# Shaping a Nanobody Against Ribonuclease P Protein

The target is the protein component of ribonuclease P from Bacteroidota, part of the enzyme that trims precursor tRNA.

Target sequence: MKNTYPKHEKLKSKTTIGLLFSEGNSVSKYPLRLVYVPIVPEDNVPIKMGVSVSKKYFKKAVDRNYFKRVLRETYRLNKALLLENMEQPYAFMFFYQSKERLSYEEINKKTIQLFEKCIEAVKTEAK

Starting nanobody: QVQLQESGGGLVQPGGSLRLSCAASGTTLGDYKMGWYRQAPGKERELVASIGRSGSTKYAESVEGRFTISRDNVKNTLYLQMNSLKPEDTAMYYCRDNFRDSWGQGTQVTVSS

The predicted pose of the binder on its target:
Amino acid sequence: MKNTYPKHEKLKSKTTIGLLFSEGNSVSKYPLRLVYVPIVPEDNVPIKMGVSVSKKYFKKAVDRNYFKRVLRETYRLNKALLLENMEQPYAFMFFYQSKERLSYEEINKKTIQLFEKCIEAVKTEAK
Amino acid sequence: QVQLQESGGGLVQPGGSLRLSCAASGTTLGDYKMGWYRQAPGKERELVASIGRSGSTKYAESVEGRFTISRDNVKNTLYLQMNSLKPEDTAMYYCRDNFRDSWGQGTQVTVSS
């Protein structure tokens, strides 16, 4: 699988974003959080991923953009975990939620743990 | 910072009823999916009931027809009405903000004759 984050995997739909907020469940590995909801995508894309870094944690846009880039990179490197272990399409919102500045390596390690936790939560919810 | 505080647990005989409450602060409980979970000794934590923003609900098969999840958005409080209680309902019960992944401390329910 290529380590990409193509346009069709980007979370853009206002309806899908609304569903994430109203009906989404979540998993956490400090300082990361992943909100998820099953979807019926119009384009047969199995995954829609958005990233978020709040002004609450970083006031400067350059800092928020840096951590958004880190979240996108760790998604690209690890998305195979989600795609290969989920039996239906999902939408996700991926958050960095701390003023603490973790290294890229720490964030990537936590991303792997977070995605593994999400896979287990989805399996439990299916039953 | 989300804070969730459960109350209303206790000791009850089989066939009895209890109403659990969860007072929330730091979140607007009516904006997000909320849930009740339980954990019996030696078992994994499991979903009991959830309620989405629209008021849509989901129940574990083991409690469907006996338990009712509801909320009062004015009081910012989540409820679980538990009827026809069985010994297998004995567990620590937790309130959760499913969107933020925030948990209360839990309230013990014990169903014993």

The site runs from a helix (target L20 to E23) through G24 into a strand (N25 to S28), with R33, V35 and E125 nearby. Numbering is sequential along each chain, not by an antibody scheme. All structures and binding effects here come from computation rather than experiment. Each mutant is compared with the parent, the best design so far. Substitutions are always in the nanobody.

## 1. K58H and R96L

Problem: Is this binder improved by K58H with R96L?

Solution: It appears not; predicted binding worsens greatly. In CDR2, H58 loses lysine's hydrogen bond to the target's E125 backbone. In CDR3, L96 packs against target R33 but cannot replace arginine's bonds to N25 and S26. The nanobody shifts, and new contacts, including a salt bridge from its E44 to target K29, apparently fail to compensate.

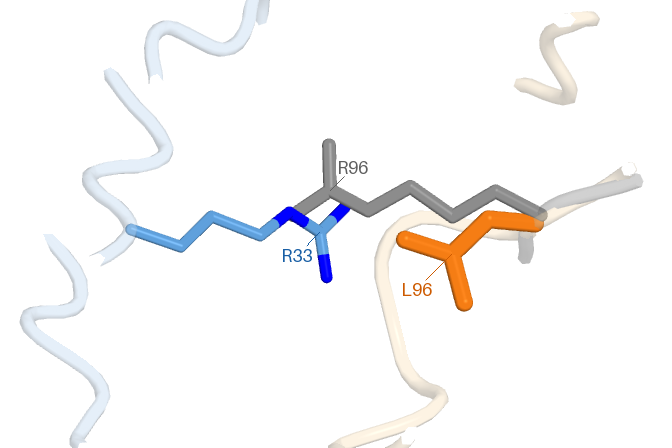
R96L near target R33, with the parent overlaid on the new pose; close-ups show old side chains gray, new ones orange and target residues blue. Here and below, any dashes link polar atoms that lie close in one sampled model; the text follows the consensus of the predictions, so the two can differ.

## 2. R53M

Problem: How does the R53M mutant bind compared with the parent?

Solution: Far more weakly, by prediction. R53 in CDR2 lies against target S22 and shares a backbone hydrogen bond with it. Methionine keeps that backbone, yet no reliable pose emerges, so the side chain's charge or polarity may matter.

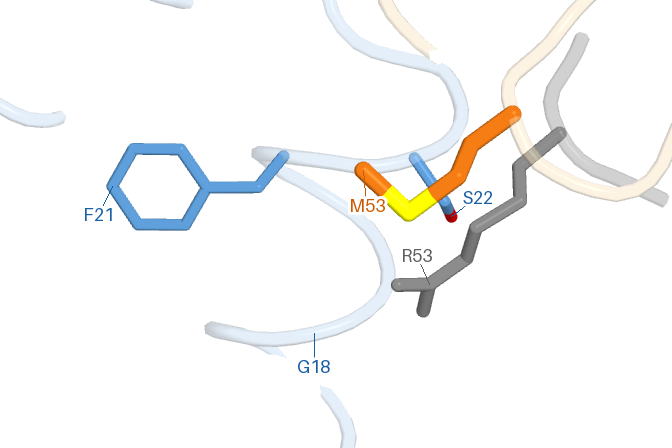
R53M with target G18, F21 and S22.

## 3. G52N

Problem: Would you estimate that G52N strengthens, weakens or preserves binding?

Solution: Weakens, by this estimate. The CDR2 glycine only grazes target S22 and E23, whereas asparagine packs against E23 and hydrogen-bonds to it. However, the nanobody loses R53's backbone bond to S22 and K58's bond to E125. One new bond may be disturbing its neighbors.

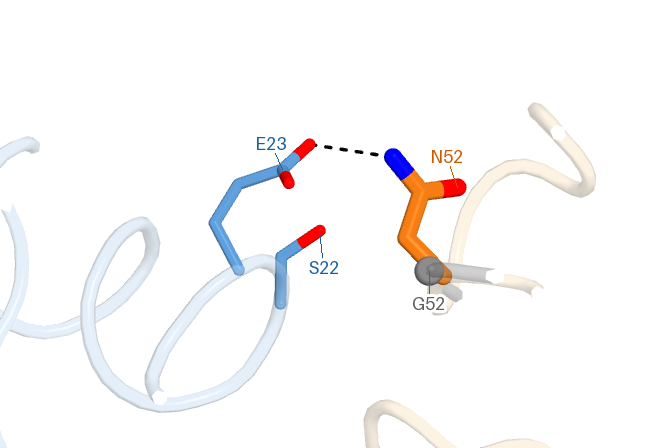
G52N with target S22 and E23.

## 4. D31F and N98H

Problem: What's the binding verdict on D31F with N98H?

Solution: Strongly unfavorable: much weaker predicted binding, with no dependable pose. D31 in CDR1 is peripheral, while N98 in CDR3 bonds to target N25 and S26. Bulkier rings could disrupt either spot, and the pair leaves the cause open.

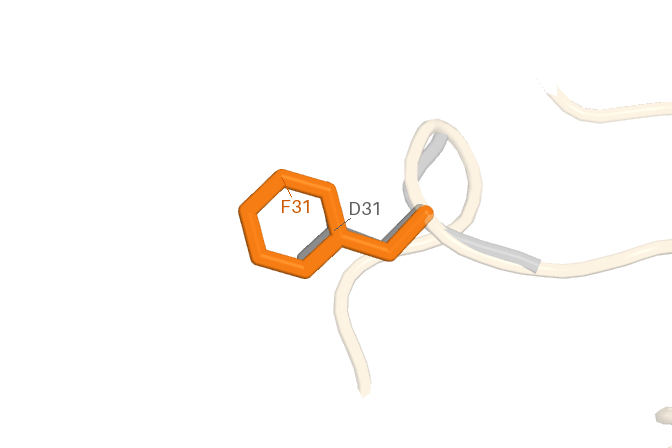
D31F, overlaid on the parent's pose.

## 5. K33V and D101T

Problem: Do K33V and D101T improve this binder?

Solution: It appears not; modelled binding falls sharply and the pose becomes uncertain. In the parent, CDR1's K33 rests against target E23, and CDR3's D101 bonds to S26 and S28. Both replacements are uncharged and branch near the backbone, which may suit these polar partners poorly.

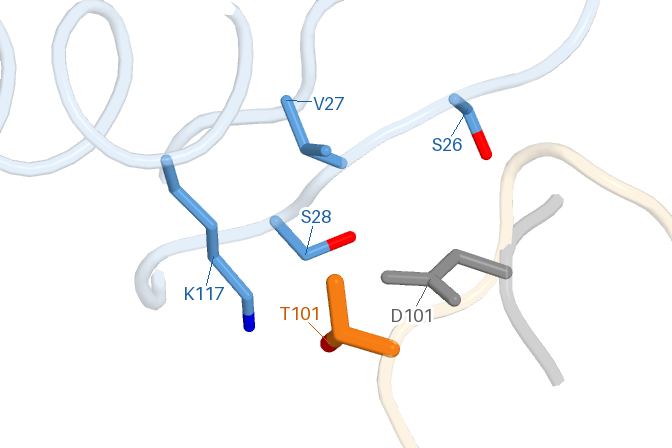
D101T on the parent's pose, with target S26, V27 and S28.

## 6. K33H and D101L

Problem: How does the mutant with K33H and D101L compare with the parent?

Solution: It is predicted to bind far more weakly, again without a credible pose. Histidine lacks lysine's reach alongside target E23, and leucine's side chain cannot hydrogen-bond to S28. Either loss could be responsible.

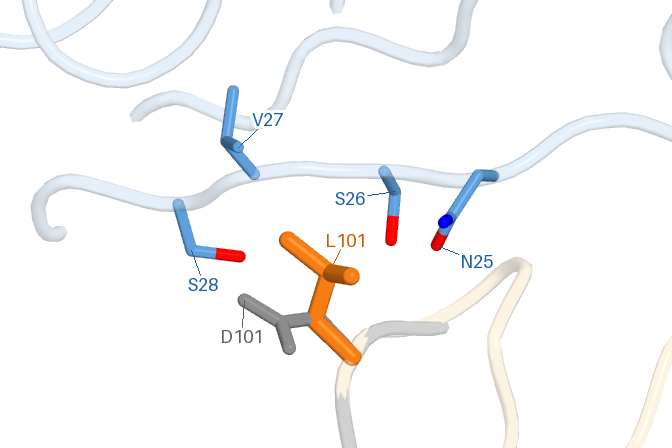
D101L on the parent's pose, with target N25 through S28.

## 7. N98G and D101G

Problem: Do N98G and D101G together strengthen, weaken or preserve binding?

Solution: They weaken it, by this estimate. G98 keeps its backbone bonds to target S26 but loses N25, and G101 gives up the bonds to S26 and S28. Elsewhere, nanobody Y37 and S54 gain bonds while R53 and F99 each lose one. Backbone pairing survives, but the side chains seem to reinforce it.

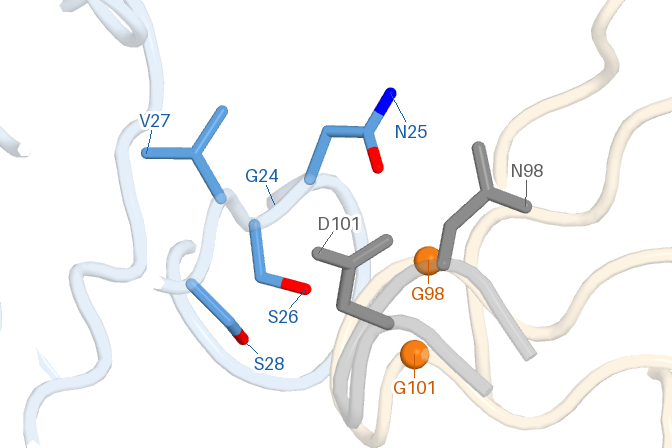
N98G and D101G with target G24 through S28.

## 8. R100V

Problem: What's the verdict on R100V?

Solution: Unfavorable: far weaker computed binding, and no convincing pose. R100 only brushes target S26 and R33, so contacts do not explain this. Perhaps branched, nonpolar valine alters the shape of CDR3.

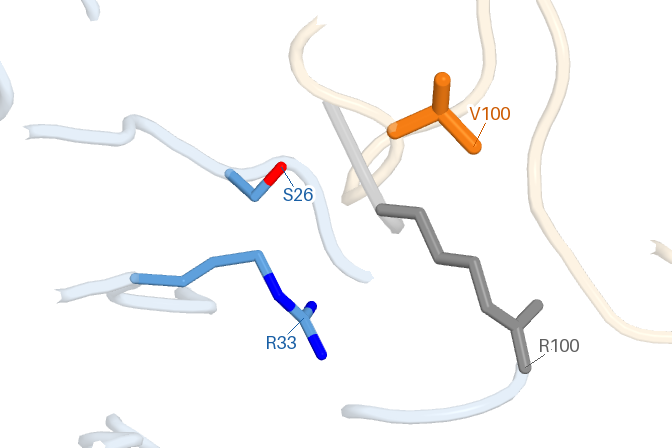
R100V on the parent's pose, with target S26 and R33.

## 9. G52I and R100N

Problem: Is the binder improved by G52I with R100N?

Solution: It appears so; predicted binding strengthens. I52 packs against target E23, which glycine hardly reaches, and N100 stays as peripheral as arginine. K58's bond to E125 disappears, but unlike with G52N, R53's backbone bond to S22 survives. Added packing or less positive charge near target R33 could help. Both substitutions enter the parent.

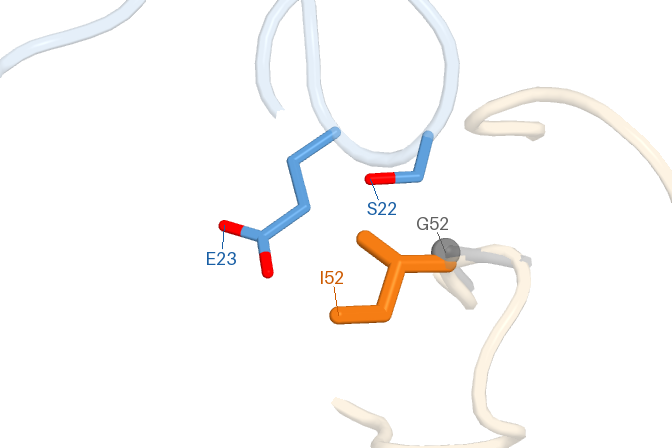
G52I with target S22 and E23.

## 10. I52K and N100R

Problem: How does the mutant carrying I52K and N100R bind relative to the parent?

Solution: Far more weakly in the model, with no trustworthy pose. Lysine might seem a natural partner for target E23, but it replaces isoleucine's compact packing surface. Since the starting design docks with R100, K52 is the likelier cause, though it is not tested alone.

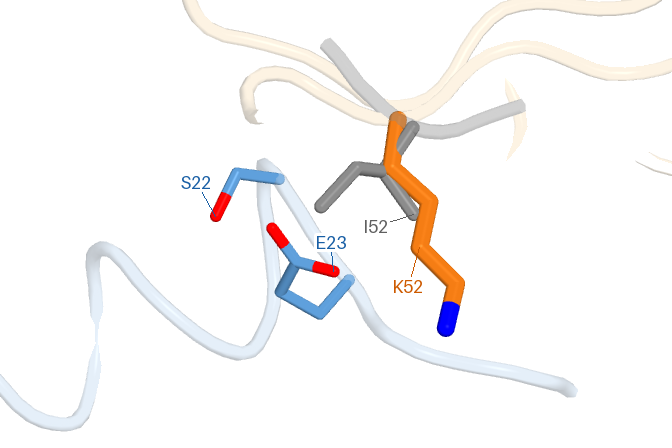
I52K with target S22 and E23.

## 11. N98H and D101N

Problem: What is your estimate for N98H with D101N: stronger, weaker or preserved binding?

Solution: Weaker, by this estimate. H98 reproduces asparagine's contacts with target N25 and S26. N101 still bonds to the S28 side chain but loses the S28 backbone bond and packing against V27. Aspartate's two accepting oxygens may fit better, although histidine could share the blame.

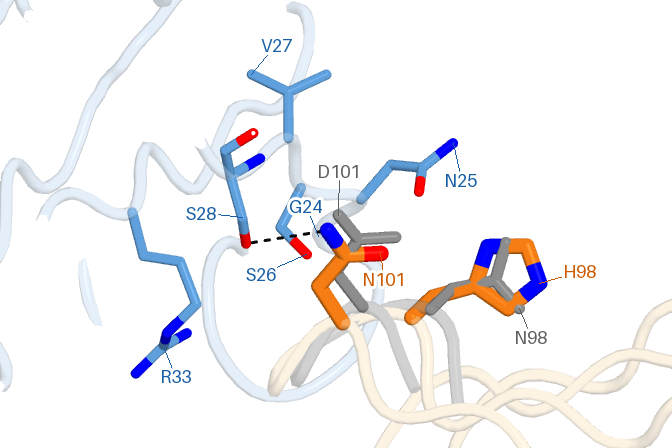
N98H and D101N with target G24 through S28 and R33.

## 12. R53K

Problem: What's the binding verdict on R53K?

Solution: Favorable: stronger predicted binding. Lysine keeps arginine's packing and backbone bond with target S22, so the contacts do not explain the gain. Given methionine's result, a positive charge seems useful here. K53 joins the parent.

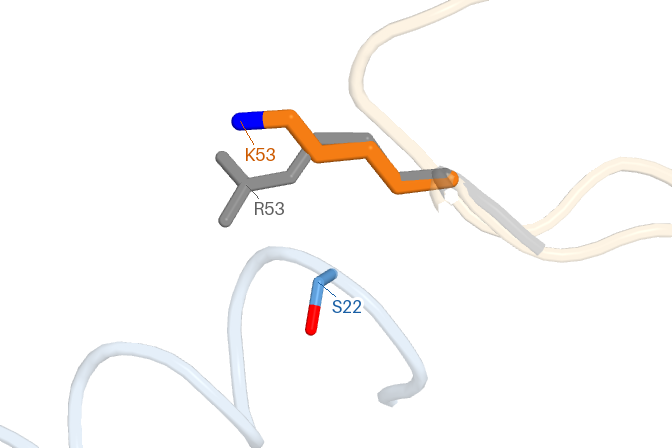
R53K with target S22.

## 13. K58P and F99I

Problem: Is this binder improved by K58P with F99I?

Solution: It appears not; predicted binding drops steeply and no pose is reliable. The parent's F99 in CDR3 covers a hydrophobic patch of target L20, F21 and V35, which smaller isoleucine may fill poorly. K58 has no steady contact in this parent, but proline could distort the backbone.

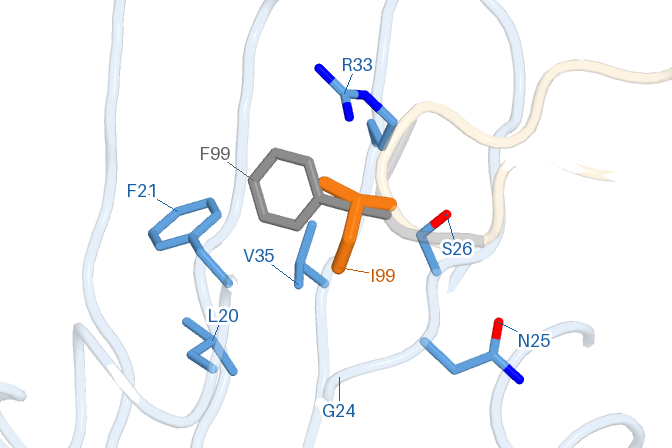
F99I with target residues including L20, F21 and V35.

## 14. D31Y and Y32R

Problem: How does the mutant with D31Y and Y32R bind compared with the parent?

Solution: More weakly, by prediction. Y31, like aspartate, only skims target F21 and S22. At position 32 in CDR1, tyrosine's packing against F21 gives way to an arginine hydrogen bond to F21's backbone. The contacts do not reveal which substitution costs more.

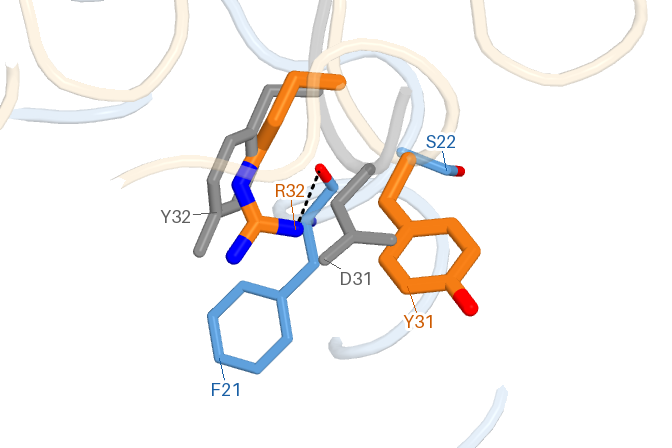
D31Y and Y32R with target F21 and S22.

## 15. F99W and N100D

Problem: Do F99W and N100D strengthen, weaken or preserve binding?

Solution: They weaken it greatly, by this estimate. W99 keeps target L20 and F21 but trades V35 for M93 and F95, while D100 only grazes R33. The nanobody shifts: its K33 gains bonds along the target backbone, but R96 loses its bonds to N25 and S26, and N98 its bond to N25. The larger ring may push CDR3 out of register, though D100 could contribute.

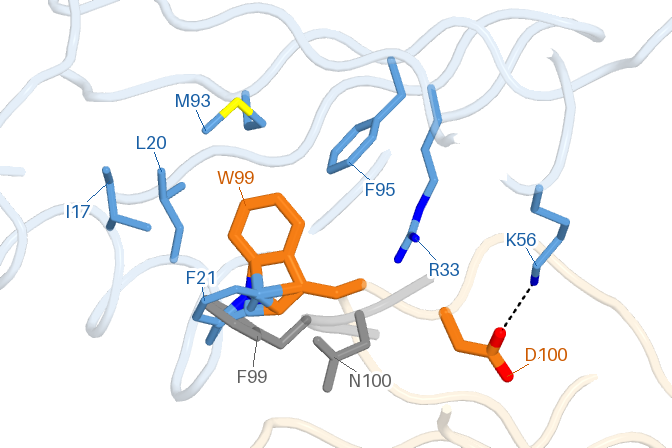
F99W and N100D near target L20, F21, R33, M93 and F95, with the parent overlaid on the new pose.

## 16. Y32R and N100H

Problem: What's the verdict on Y32R with N100H?

Solution: Favorable: stronger modelled binding. R32 again exchanges packing on target F21 for a bond to its backbone, and H100 stays peripheral. Nanobody K58 regains its E125 bond, while D101 loses packing against S26. Y32R fares worse beside D31Y, so its partner matters, and it cannot take sole credit. Both substitutions enter the parent.

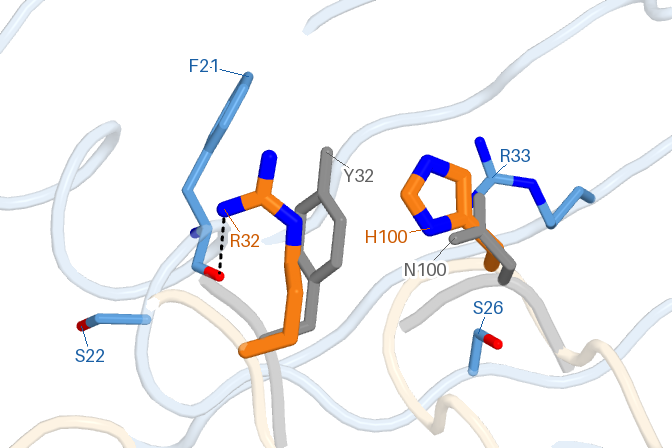
Y32R and N100H with target F21, S22, S26 and R33.

## 17. K53N and N98L

Problem: Do K53N and N98L improve this binder?

Solution: It appears not; computed binding is far weaker, with no settled pose. N53 removes the long, charged side chain beside target S22, and L98's side chain cannot hydrogen-bond to N25. Either could be costly.

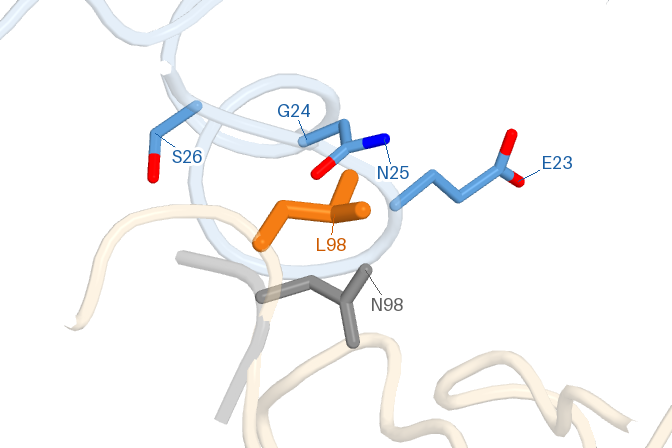
N98L on the parent's pose, with target E23 through S26.

## What this target wants

The best design is mutant 16, carrying Y32R, G52I, R53K and R100H. It is predicted to bind far better than the starting nanobody, with a confidently modelled interface.

Final sequence: QVQLQESGGGLVQPGGSLRLSCAASGTTLGDRKMGWYRQAPGKERELVASIIKSGSTKYAESVEGRFTISRDNVKNTLYLQMNSLKPEDTAMYYCRDNFHDSWGQGTQVTVSS

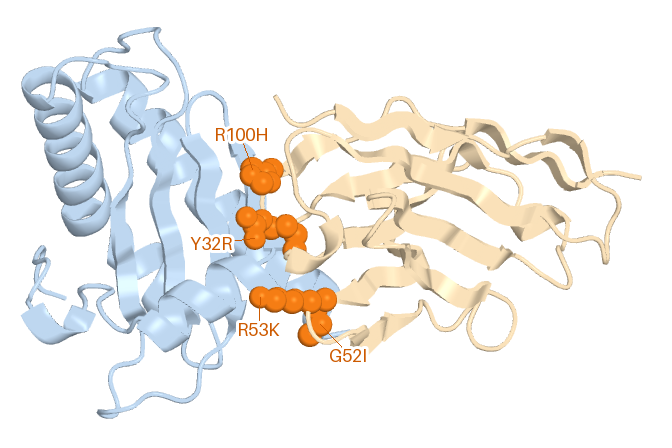
The final complex, with target pale blue, nanobody pale orange and side chains differing from the start as orange spheres.

The predictions favor an intact CDR3 along the target strand. Nanobody R96 and N98 hydrogen-bond to N25 and S26, D101 bonds to S26 and S28, and F99 covers L20, F21 and V35. Every mutant altering these four fares worse, though always with two substitutions at once.

Along the target helix, the predictions favor nanobody K33 and hydrophobic I52 against E23, and lysine at 53 beside S22. In the best design, R32 bonds to the F21 backbone and K58 to that of E125, although this last bond seems dispensable. Position 100 makes little contact yet is sensitive: asparagine and histidine appear in improved designs, while valine alone is damaging.

The predictions argue against removing the charge at 53, placing asparagine or lysine at 52, adding an aromatic at 31, or resizing F99. Above all, they discourage new contacts that displace CDR3 from the strand.